Substitutions in a nanobody against an Aspergillus DUF7587 protein

The binder covers a patch of short strands and adjoining loops on a DUF7587 domain-containing protein from Aspergillus, a surface that mixes hydrophobic, acidic and polar side chains. The binder is a 125-residue nanobody, numbered sequentially along its chain. All structures and effects on binding here are computed estimates, and none has been measured.

Target sequence: MPSWESGRFVYRVESDHSRAQMIEDLGILSEGNQWVPFRPQDWRQRSDLQVELWVHLNWGNRRPTAFISTSSDREWAFHEAKRRRRAGETNVRVHMIDASRLGAYRSREGHKVTVMKLDTWLNVAKTYLPEYADFPCSENEYLFLHCIPEDLIVKTWWW

Starting design: QVQLVETGGGLVQTGGSLRLSCKASGRTDSVKMYGWFRQAPGKERDFVAKIVGNGLFSTYADSVKGRFTISRDNASNMVYLLMNNLKPEDTAVYYCAAALRLRYRTRYPSSYDYWGQGTQVTVSS

In silico complex, binder last:
């Protein structure tokens, strides 16, 4: 693609062991079923957002959440795919996802999209990263809420 | 261990409306996807609509888009199919289905683990 074309891309590694699942006509759905606001309107909604973020970022002992992690680091994604393949995971793949637009909007196909950088999510929720989260990678992390719509998935590599 | 019972079928004139109901019972908190399918005489069971178990996302077959609405009642374990502007080609037995696991091919009956008995919808000219 020409270097002048707009293109913020984020990457998601999936396999048969992934908790989020691709669904035809929809895309990649979050494993957690709860609704969590992008823009909390009261203290309860803000608390819900804070808890959901904290649980999601606590990779050690977490329940399913409404968030779906992606990374802008393509090389990390390919390295992670190779690692999972070597570890015996099946159907390992990397999805390239168009994240040129952030915030809350509707995709070209009319699906709700909510995606922000991790630090923006933390700022909206007025919260801090858990002490055991991988802080050095936070600049590359983008979280989708509830779904990564299928029409934002522009390319997939298989391993 | 999920039971599904459909109600609300019947005879209606072209242009009319019906609301189908599906009562889910048993381990309904494990359901990841609900679907409505229909089977016309001499035809295979066709996808109509689906809704994620949390109620946030739904999709439709092209033939019913804009006329039918699938919805889920948060507390009652009910799944509804509101059918407006009915046409003779909508005549079929309508089935509610539930999946305990998400599979890519959610338009296909084989992706669903539990089924209701069906309810007849007949649209007259």
């Amino acid at each position: 693609m020409p270097s002048w074309e707009s293109g913020r891309f984020v990457y998601r590694v999936e396999s048969d062991h992934s908790r989020a699942q691709m669904i035809e006509d929809l895309g990649i759905l979050s494993e957690g079923n709860q609704w969590v606001p992008f823009r909390p309107q009261d203290w309860r909604q803000r608390s819900d957002l804070q808890v959901e973020l904290w649980v999601h970022l606590n990779w050690g002992n977490r329940r399913p959440t409404a968030f779906i992690s992606t990374s802008s680091d393509r090389e990390w994604a390919f390295h992670e795919a190779k690692r999972r393949r070597r570890a015996g995971e099946t159907n390992v793949r990397v999805h390239m996802i168009d994240a040129s637009r952030l915030g809350a909007y509707r995709s070209r196909e009319g699906h709700k999209v909510t995606v922000m950088k991790l630090d923006t999510w933390l700022n909206v929720a007025k919260t801090y990263l858990p002490e055991y989260a991988d802080f050095p990678c936070s600049e590359n992390e983008y979280l989708f809420l509830h779904c990564i719509p299928e029409d934002l998935i522009v390319k997939t590599w298989w391993w | 261990q999920v039971q599904l019972v459909e109600t609300g079928g019947g005879l209606v004139q072209t242009g009319g409306s019906l609301r189908l109901s599906c009562k889910a019972s048993g381990r309904t908190d494990s359901v990841k996807m609900y679907g409505w399918f229909r089977q016309a005489p001499g035809k295979e069971r066709d996808f109509v609509a689906k809704i994620v178990g949390n109620g946030l996302f739904s999709t439709y077959a092209d033939s019913v888009k804009g006329r039918f609405t699938i919805s889920r009642d948060n507390a009652s374990n009910m799944v509804y199919l509101l059918m407006n502007n009915l046409k003779p080609e909508d005549t079929a037995v309508y089935y509610c289905a539930a999946a305990l696991r998400l599979r890519y091919r959610t338009r296909y009956p084989s992706s669903y683990d539990y089924w209701g008995q069906g309810t007849q919808v007949t649209v007259s000219s």

At the start, CDR3 lies along the target's M22 to D25, while CDR2 reaches the target's E24 to L26, L29, N33, W35, H146 and C147. Each mutant is built on the running best and compared with it.

1. The predicted read on K32R is a gain in affinity. The binder's K32, in CDR1, has no stable contact with the target. Arginine hydrogen-bonds to the backbone of the target's S30 and E31 and rests against its N33, and the backbone of the binder's V31 gains a hydrogen bond to that same asparagine. The charge is unchanged, so the benefit likely comes from the guanidinium group, whose spread of donors suits neighboring backbone carbonyls. This mutant becomes the running best.

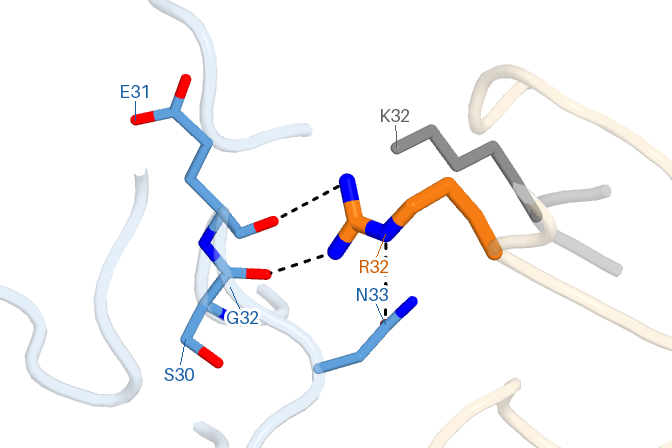
K32R beside the target's S30, E31, G32 and N33, with the old side chain gray, the new one orange and target residues blue. These views use one predicted model apiece and draw its polar contacts as dashes; the text goes by what most predictions agree on, which may be fewer bonds.

2. R107H probably makes no difference to modelled binding. In CDR3, R107 forms a salt bridge with the target's D25 and meets its E24 through packing and a backbone hydrogen bond. Histidine keeps the packing and hydrogen-bonds to D25, but the salt bridge and backbone bond go. Nearby, the binder's K50 picks up the target's L26, and the binder's T106 leaves the target's I23. A full positive charge seems dispensable here. The running best keeps R107.

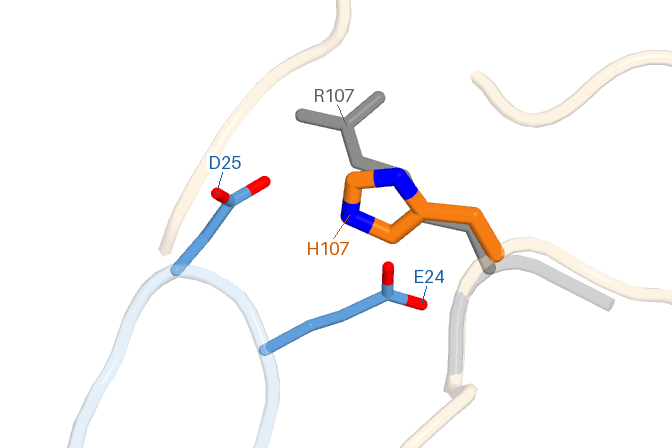
R107H with the target's E24 and D25.

3. With D29S, R32K and Y104R together, predicted affinity sinks far below the running best. In the running best, the binder's D29 only grazes the target's N33, R32 holds the target's S30–E31 backbone, and Y104 lies across the target's M22, I23 and E24. The mutant cannot be placed reliably on the target, so its contacts are unknown. Undoing K32R plausibly contributes, but the three effects cannot be separated. None is kept.

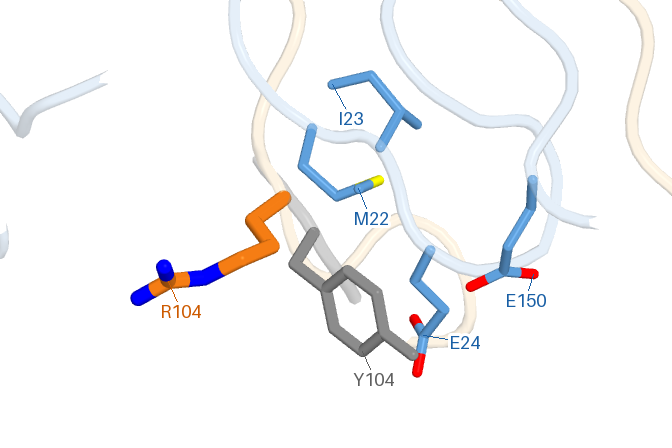
Y104R with the target's M22, I23, E24 and E150.

4. For the binder carrying Y104D, the computed association is disfavored relative to the running best. Aspartate keeps this CDR3 position's backbone-to-backbone hydrogen bond with the target's E24 but gives up the tyrosine's packing on M22, I23 and E24. The binder's K50 gains contact with the target's L26. A carboxylate may be unwelcome so near the target's acidic E24 and D25. Y104 stays.

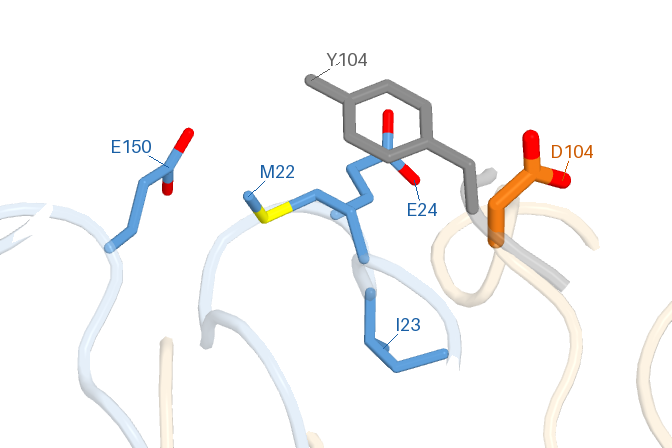
Y104D with the target's M22, I23, E24 and E150.

5. Expected effect on affinity, Y104P: essentially none. Proline also loses the packing on the target's M22, I23 and E24 and keeps the backbone bond to E24, so lost packing alone cannot explain the aspartate result. Proline is uncharged, and its ring may compensate by restraining the loop in a useful shape. The running best is unchanged.

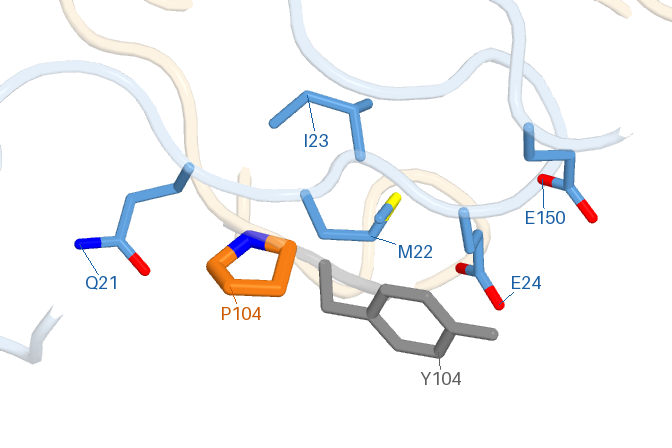
Y104P with the target's Q21 to E24 and E150.

6. The predicted read on R32S, G53L and Y104T combined is a large loss in affinity. The mutant removes the arginine that binds the target's S30–E31 backbone and the aromatic ring that covers the target's M22 to E24. It also puts leucine at a CDR2 glycine that just brushes the target's N33. No dependable binding mode emerges. Lost hydrogen bonds, crowding or both could be responsible, and all three substitutions are dropped.

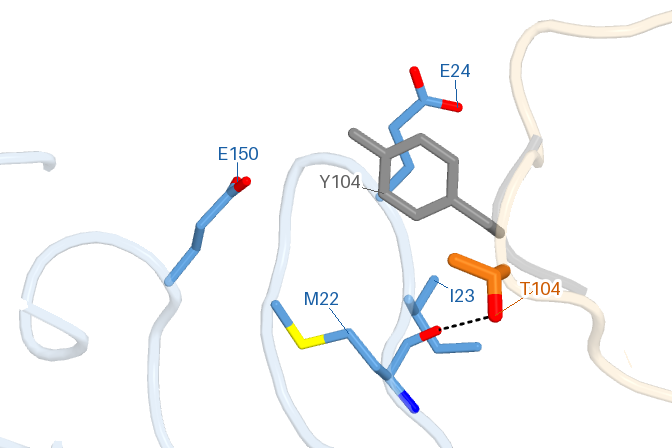
Y104T with the target's M22, I23, E24 and E150.

7. L102I probably impairs binding in the model. In the running best, L102 of CDR3 sits against the target's Q21, I23 and L29. Isoleucine retains I23 and L29 but loses Q21, and new contacts from the binder's M33 to the target's I23 and from K50 to the target's L26 do not make up for it. The two isomers are similarly hydrophobic, which suggests that shape matters on this patch of strand. L102 stays.

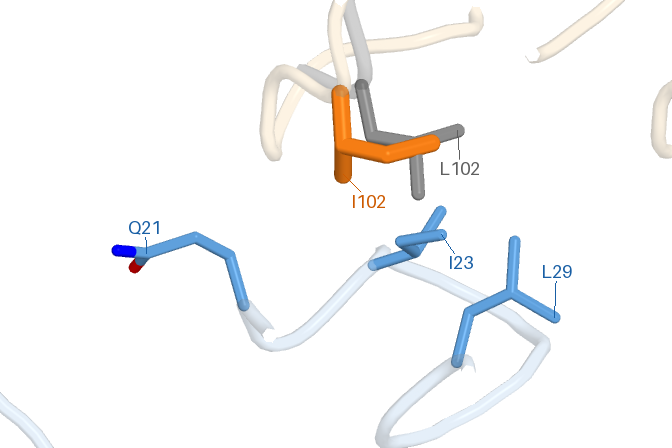
L102I with the target's Q21, I23 and L29.

8. The Y108S mutant's predicted affinity rises above the running best. Y108, in CDR3, has no lasting contact with the target, and serine makes only glancing contact with the target's E24. The binder's K50 now also packs against the target's D25. These small changes do not really explain the gain, though removing a bulky ring may let the loop settle more comfortably. Y108S joins K32R in the running best.

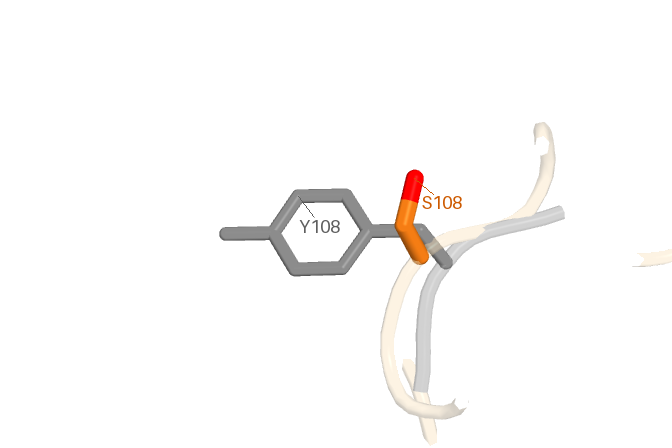
Y108S, with no target residue close enough to be drawn.

9. For the binder carrying L102W, association is predicted to be less favorable than for the running best. Tryptophan reaches the same target residues as leucine: Q21, I23 and L29. Elsewhere, the binder's F57 gains the target's L26 and H111, and the binder's K65 forms a salt bridge with the target's E109. However, the binder's V31 and R32 lose their hydrogen bonds to the target's N33, S30 and E31. The large indole may shift the whole binder at the expense of CDR1. It is not kept.

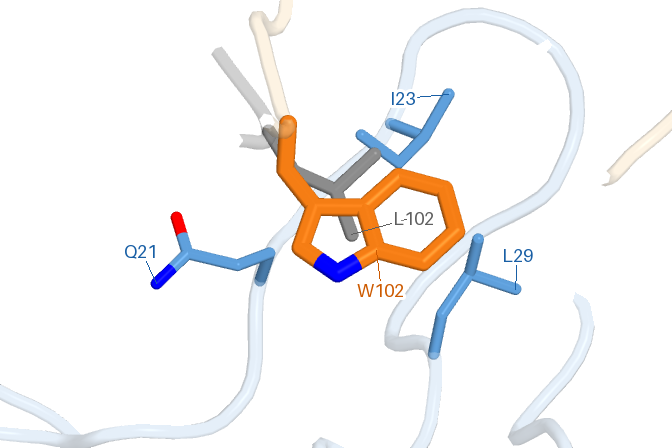
L102W with the target's Q21, I23 and L29.

10. Expected effect on affinity, F57W: detrimental. Both phenylalanine and tryptophan at this CDR2 position lie against the target's H146 and C147, and the binder's R32 adds packing on the target's E31. The contacts do not account for the loss. The larger ring finds no new partner and may simply fit less well. F57 stays.

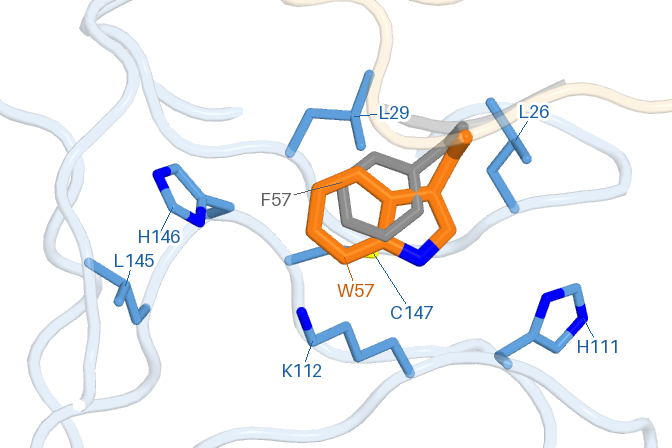
F57W among the target's L26, L29, H111, K112, H146 and C147.

11. The predicted read on R32W is a large drop in affinity. Tryptophan leans on the target's E31 and N33 but forms none of arginine's hydrogen bonds to the S30–E31 backbone, and the binder's N54 stops packing against the target's N33. Together with the lysine comparison, this suggests that the loop rewards well-placed donors, for which neither bulk nor charge alone can substitute. R32 stays.

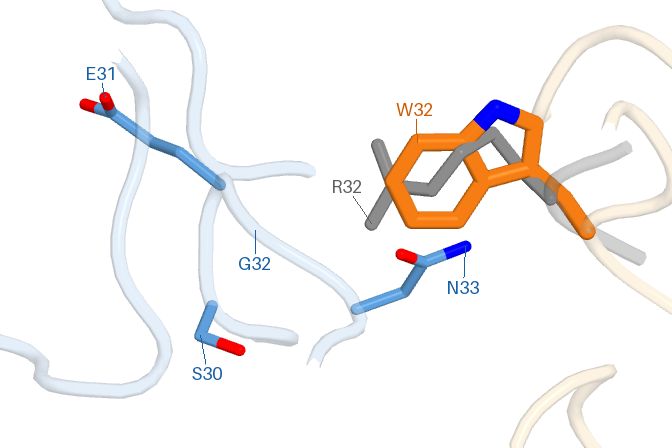
R32W with the target's S30, E31, G32 and N33.

12. R32V, L56F and S58N together probably impair modelled binding severely. Valine has no side-chain donor for the target's S30–E31 backbone. Phenylalanine enlarges a CDR2 residue that rests on the target's W35 and H146, and asparagine replaces a serine with no regular target contact. The predicted placement is too uncertain to read contacts from. Losing R32 is a reasonable suspect, but the other two substitutions are never tested alone. None is kept.

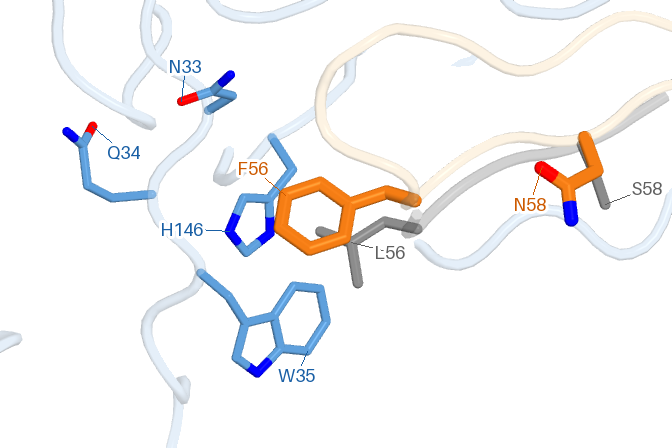
L56F and S58N with the target's N33, Q34, W35 and H146.

13. The G53S mutant's computed affinity probably stays level with the running best. Glycine hardly reaches the target's N33, whereas serine hydrogen-bonds to it, and the binder's F57 gains contact with the target's L26. There is evidently room for a small side chain, but the new bond may only repay the cost of displacing water from the polar groups. G53 stays.

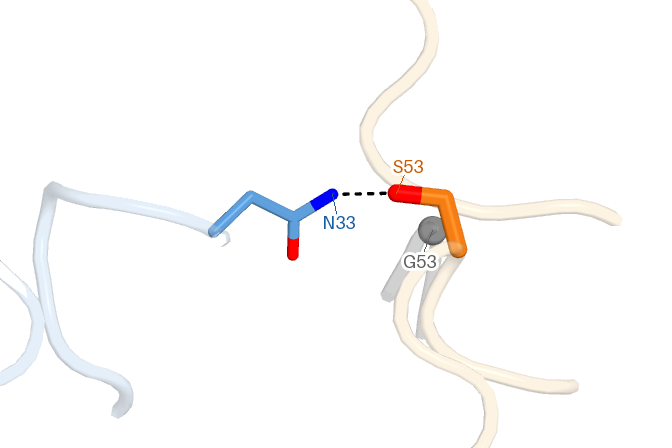
G53S with the target's N33.

14. For the binder carrying L102F, the modelled association is weaker than for the running best. Like isoleucine, phenylalanine holds the target's I23 and L29 and loses Q21. Tryptophan keeps Q21 and is also predicted to bind less well, so that contact cannot be the whole story. Leucine's particular size and branching seem to suit the site better than any of the three. L102 stays.

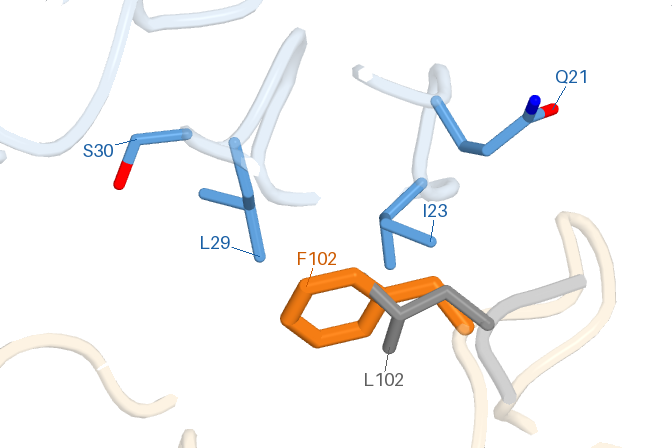
L102F with the target's Q21, I23, L29 and S30.

15. Expected effect on affinity, Y104L: detrimental. Leucine preserves the tyrosine's packing on the target's M22, I23 and E24, along with the backbone bond to E24. The contacts therefore leave the loss unexplained, especially since proline sheds that packing at no apparent cost. Hydrophobic contact alone does not seem to be what this position needs. Y104 stays.

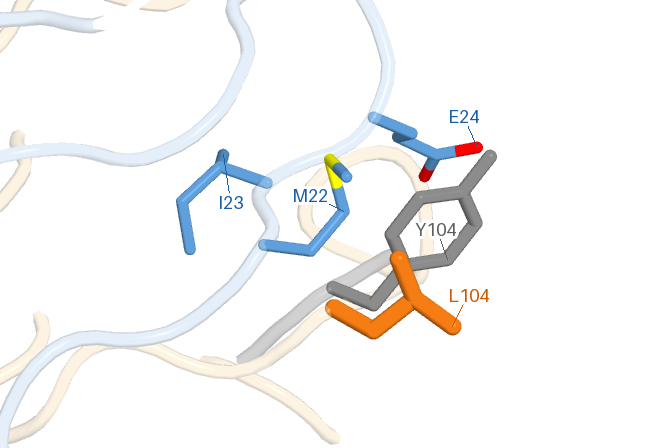
Y104L with the target's M22, I23 and E24.

16. The predicted read on L56M is no real difference in affinity. Methionine takes over leucine's contacts with the target's W35 and H146. Either medium-sized nonpolar side chain seems able to cover these rings, in contrast to the selectivity at binder position 102. The running best keeps L56.

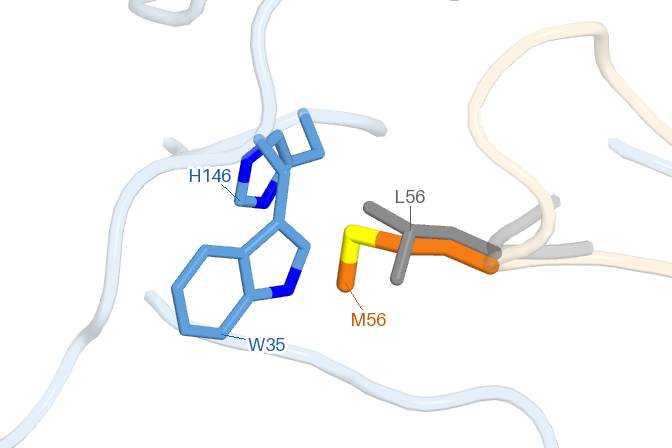
L56M with the target's W35 and H146.

17. F57Y, S58A and R107H together probably improve binding in the model. Tyrosine keeps the target's H146 and C147, adds packing on its L26 and K112, and hydrogen-bonds to the K112 backbone, presumably through the added hydroxyl. A58 skims the target's H111, where serine had no stable contact. H107 keeps the backbone bond to the target's E24 and the packing on E24 and D25, but not the salt bridge. The binder's K50 also loses its salt bridge and packing with D25, and its T59 leaves D25, while R32 again rests against the target's N33. Since R107H alone was neutral on an earlier running best, tyrosine is an appealing explanation, but this mutant does not isolate it. All three substitutions are carried forward.

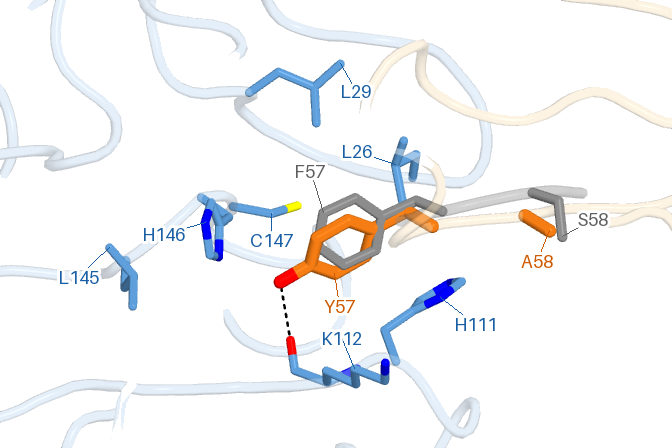
F57Y and S58A among the target's L26, L29, H111, K112, H146 and C147.

18. The Y57V mutant's predicted affinity falls far below the running best. Valine touches only the target's L26, giving up the packing on K112, H146 and C147 and the hydrogen bond to the K112 backbone. It is likely too short to span the site. This shows that position 57 matters in the model, though it does not separate the value of the ring from that of the hydroxyl. Y57 stays.

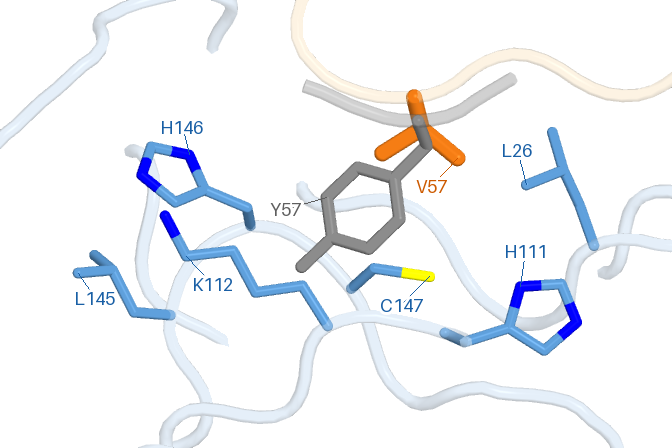
Y57V among the target's L26, H111, K112, L145, H146 and C147.

The overall best is mutant 17, which carries K32R, F57Y, S58A, R107H and Y108S. It is predicted to bind far better than the starting design, and its interface is modelled with confidence.

Final design: QVQLVETGGGLVQTGGSLRLSCKASGRTDSVRMYGWFRQAPGKERDFVAKIVGNGLYATYADSVKGRFTISRDNASNMVYLLMNNLKPEDTAVYYCAAALRLRYRTHSPSSYDYWGQGTQVTVSS

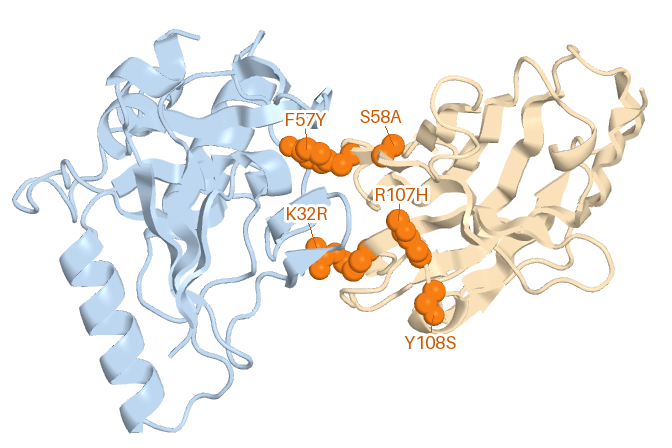
The whole final complex, with the target pale blue, the binder pale orange and the side chains that differ from the start as orange spheres.

Against this target, the predictions favor a binder with three well-fitted side chains. Arginine at 32 donates hydrogen bonds to the target's S30–E31 backbone. Leucine at 102 fits the target's Q21, I23 and L29. A six-membered aromatic ring at 57 covers the target's H146 and C147, with tyrosine also reaching K112 in the best design. Around these, the binder's K50 and the backbone at 104, 106 and 107 hydrogen-bond with the target's E24.

The predictions allow tyrosine or proline at binder position 104, leucine or methionine at 56, glycine or serine at 53, and arginine or histidine at 107, and they prefer serine to tyrosine at 108. Salt bridges to the target's D25 appear optional. They disfavor replacing R32, isoleucine or large aromatics at 102, aspartate or leucine at 104, and a side chain at 57 as large as tryptophan or as short as valine.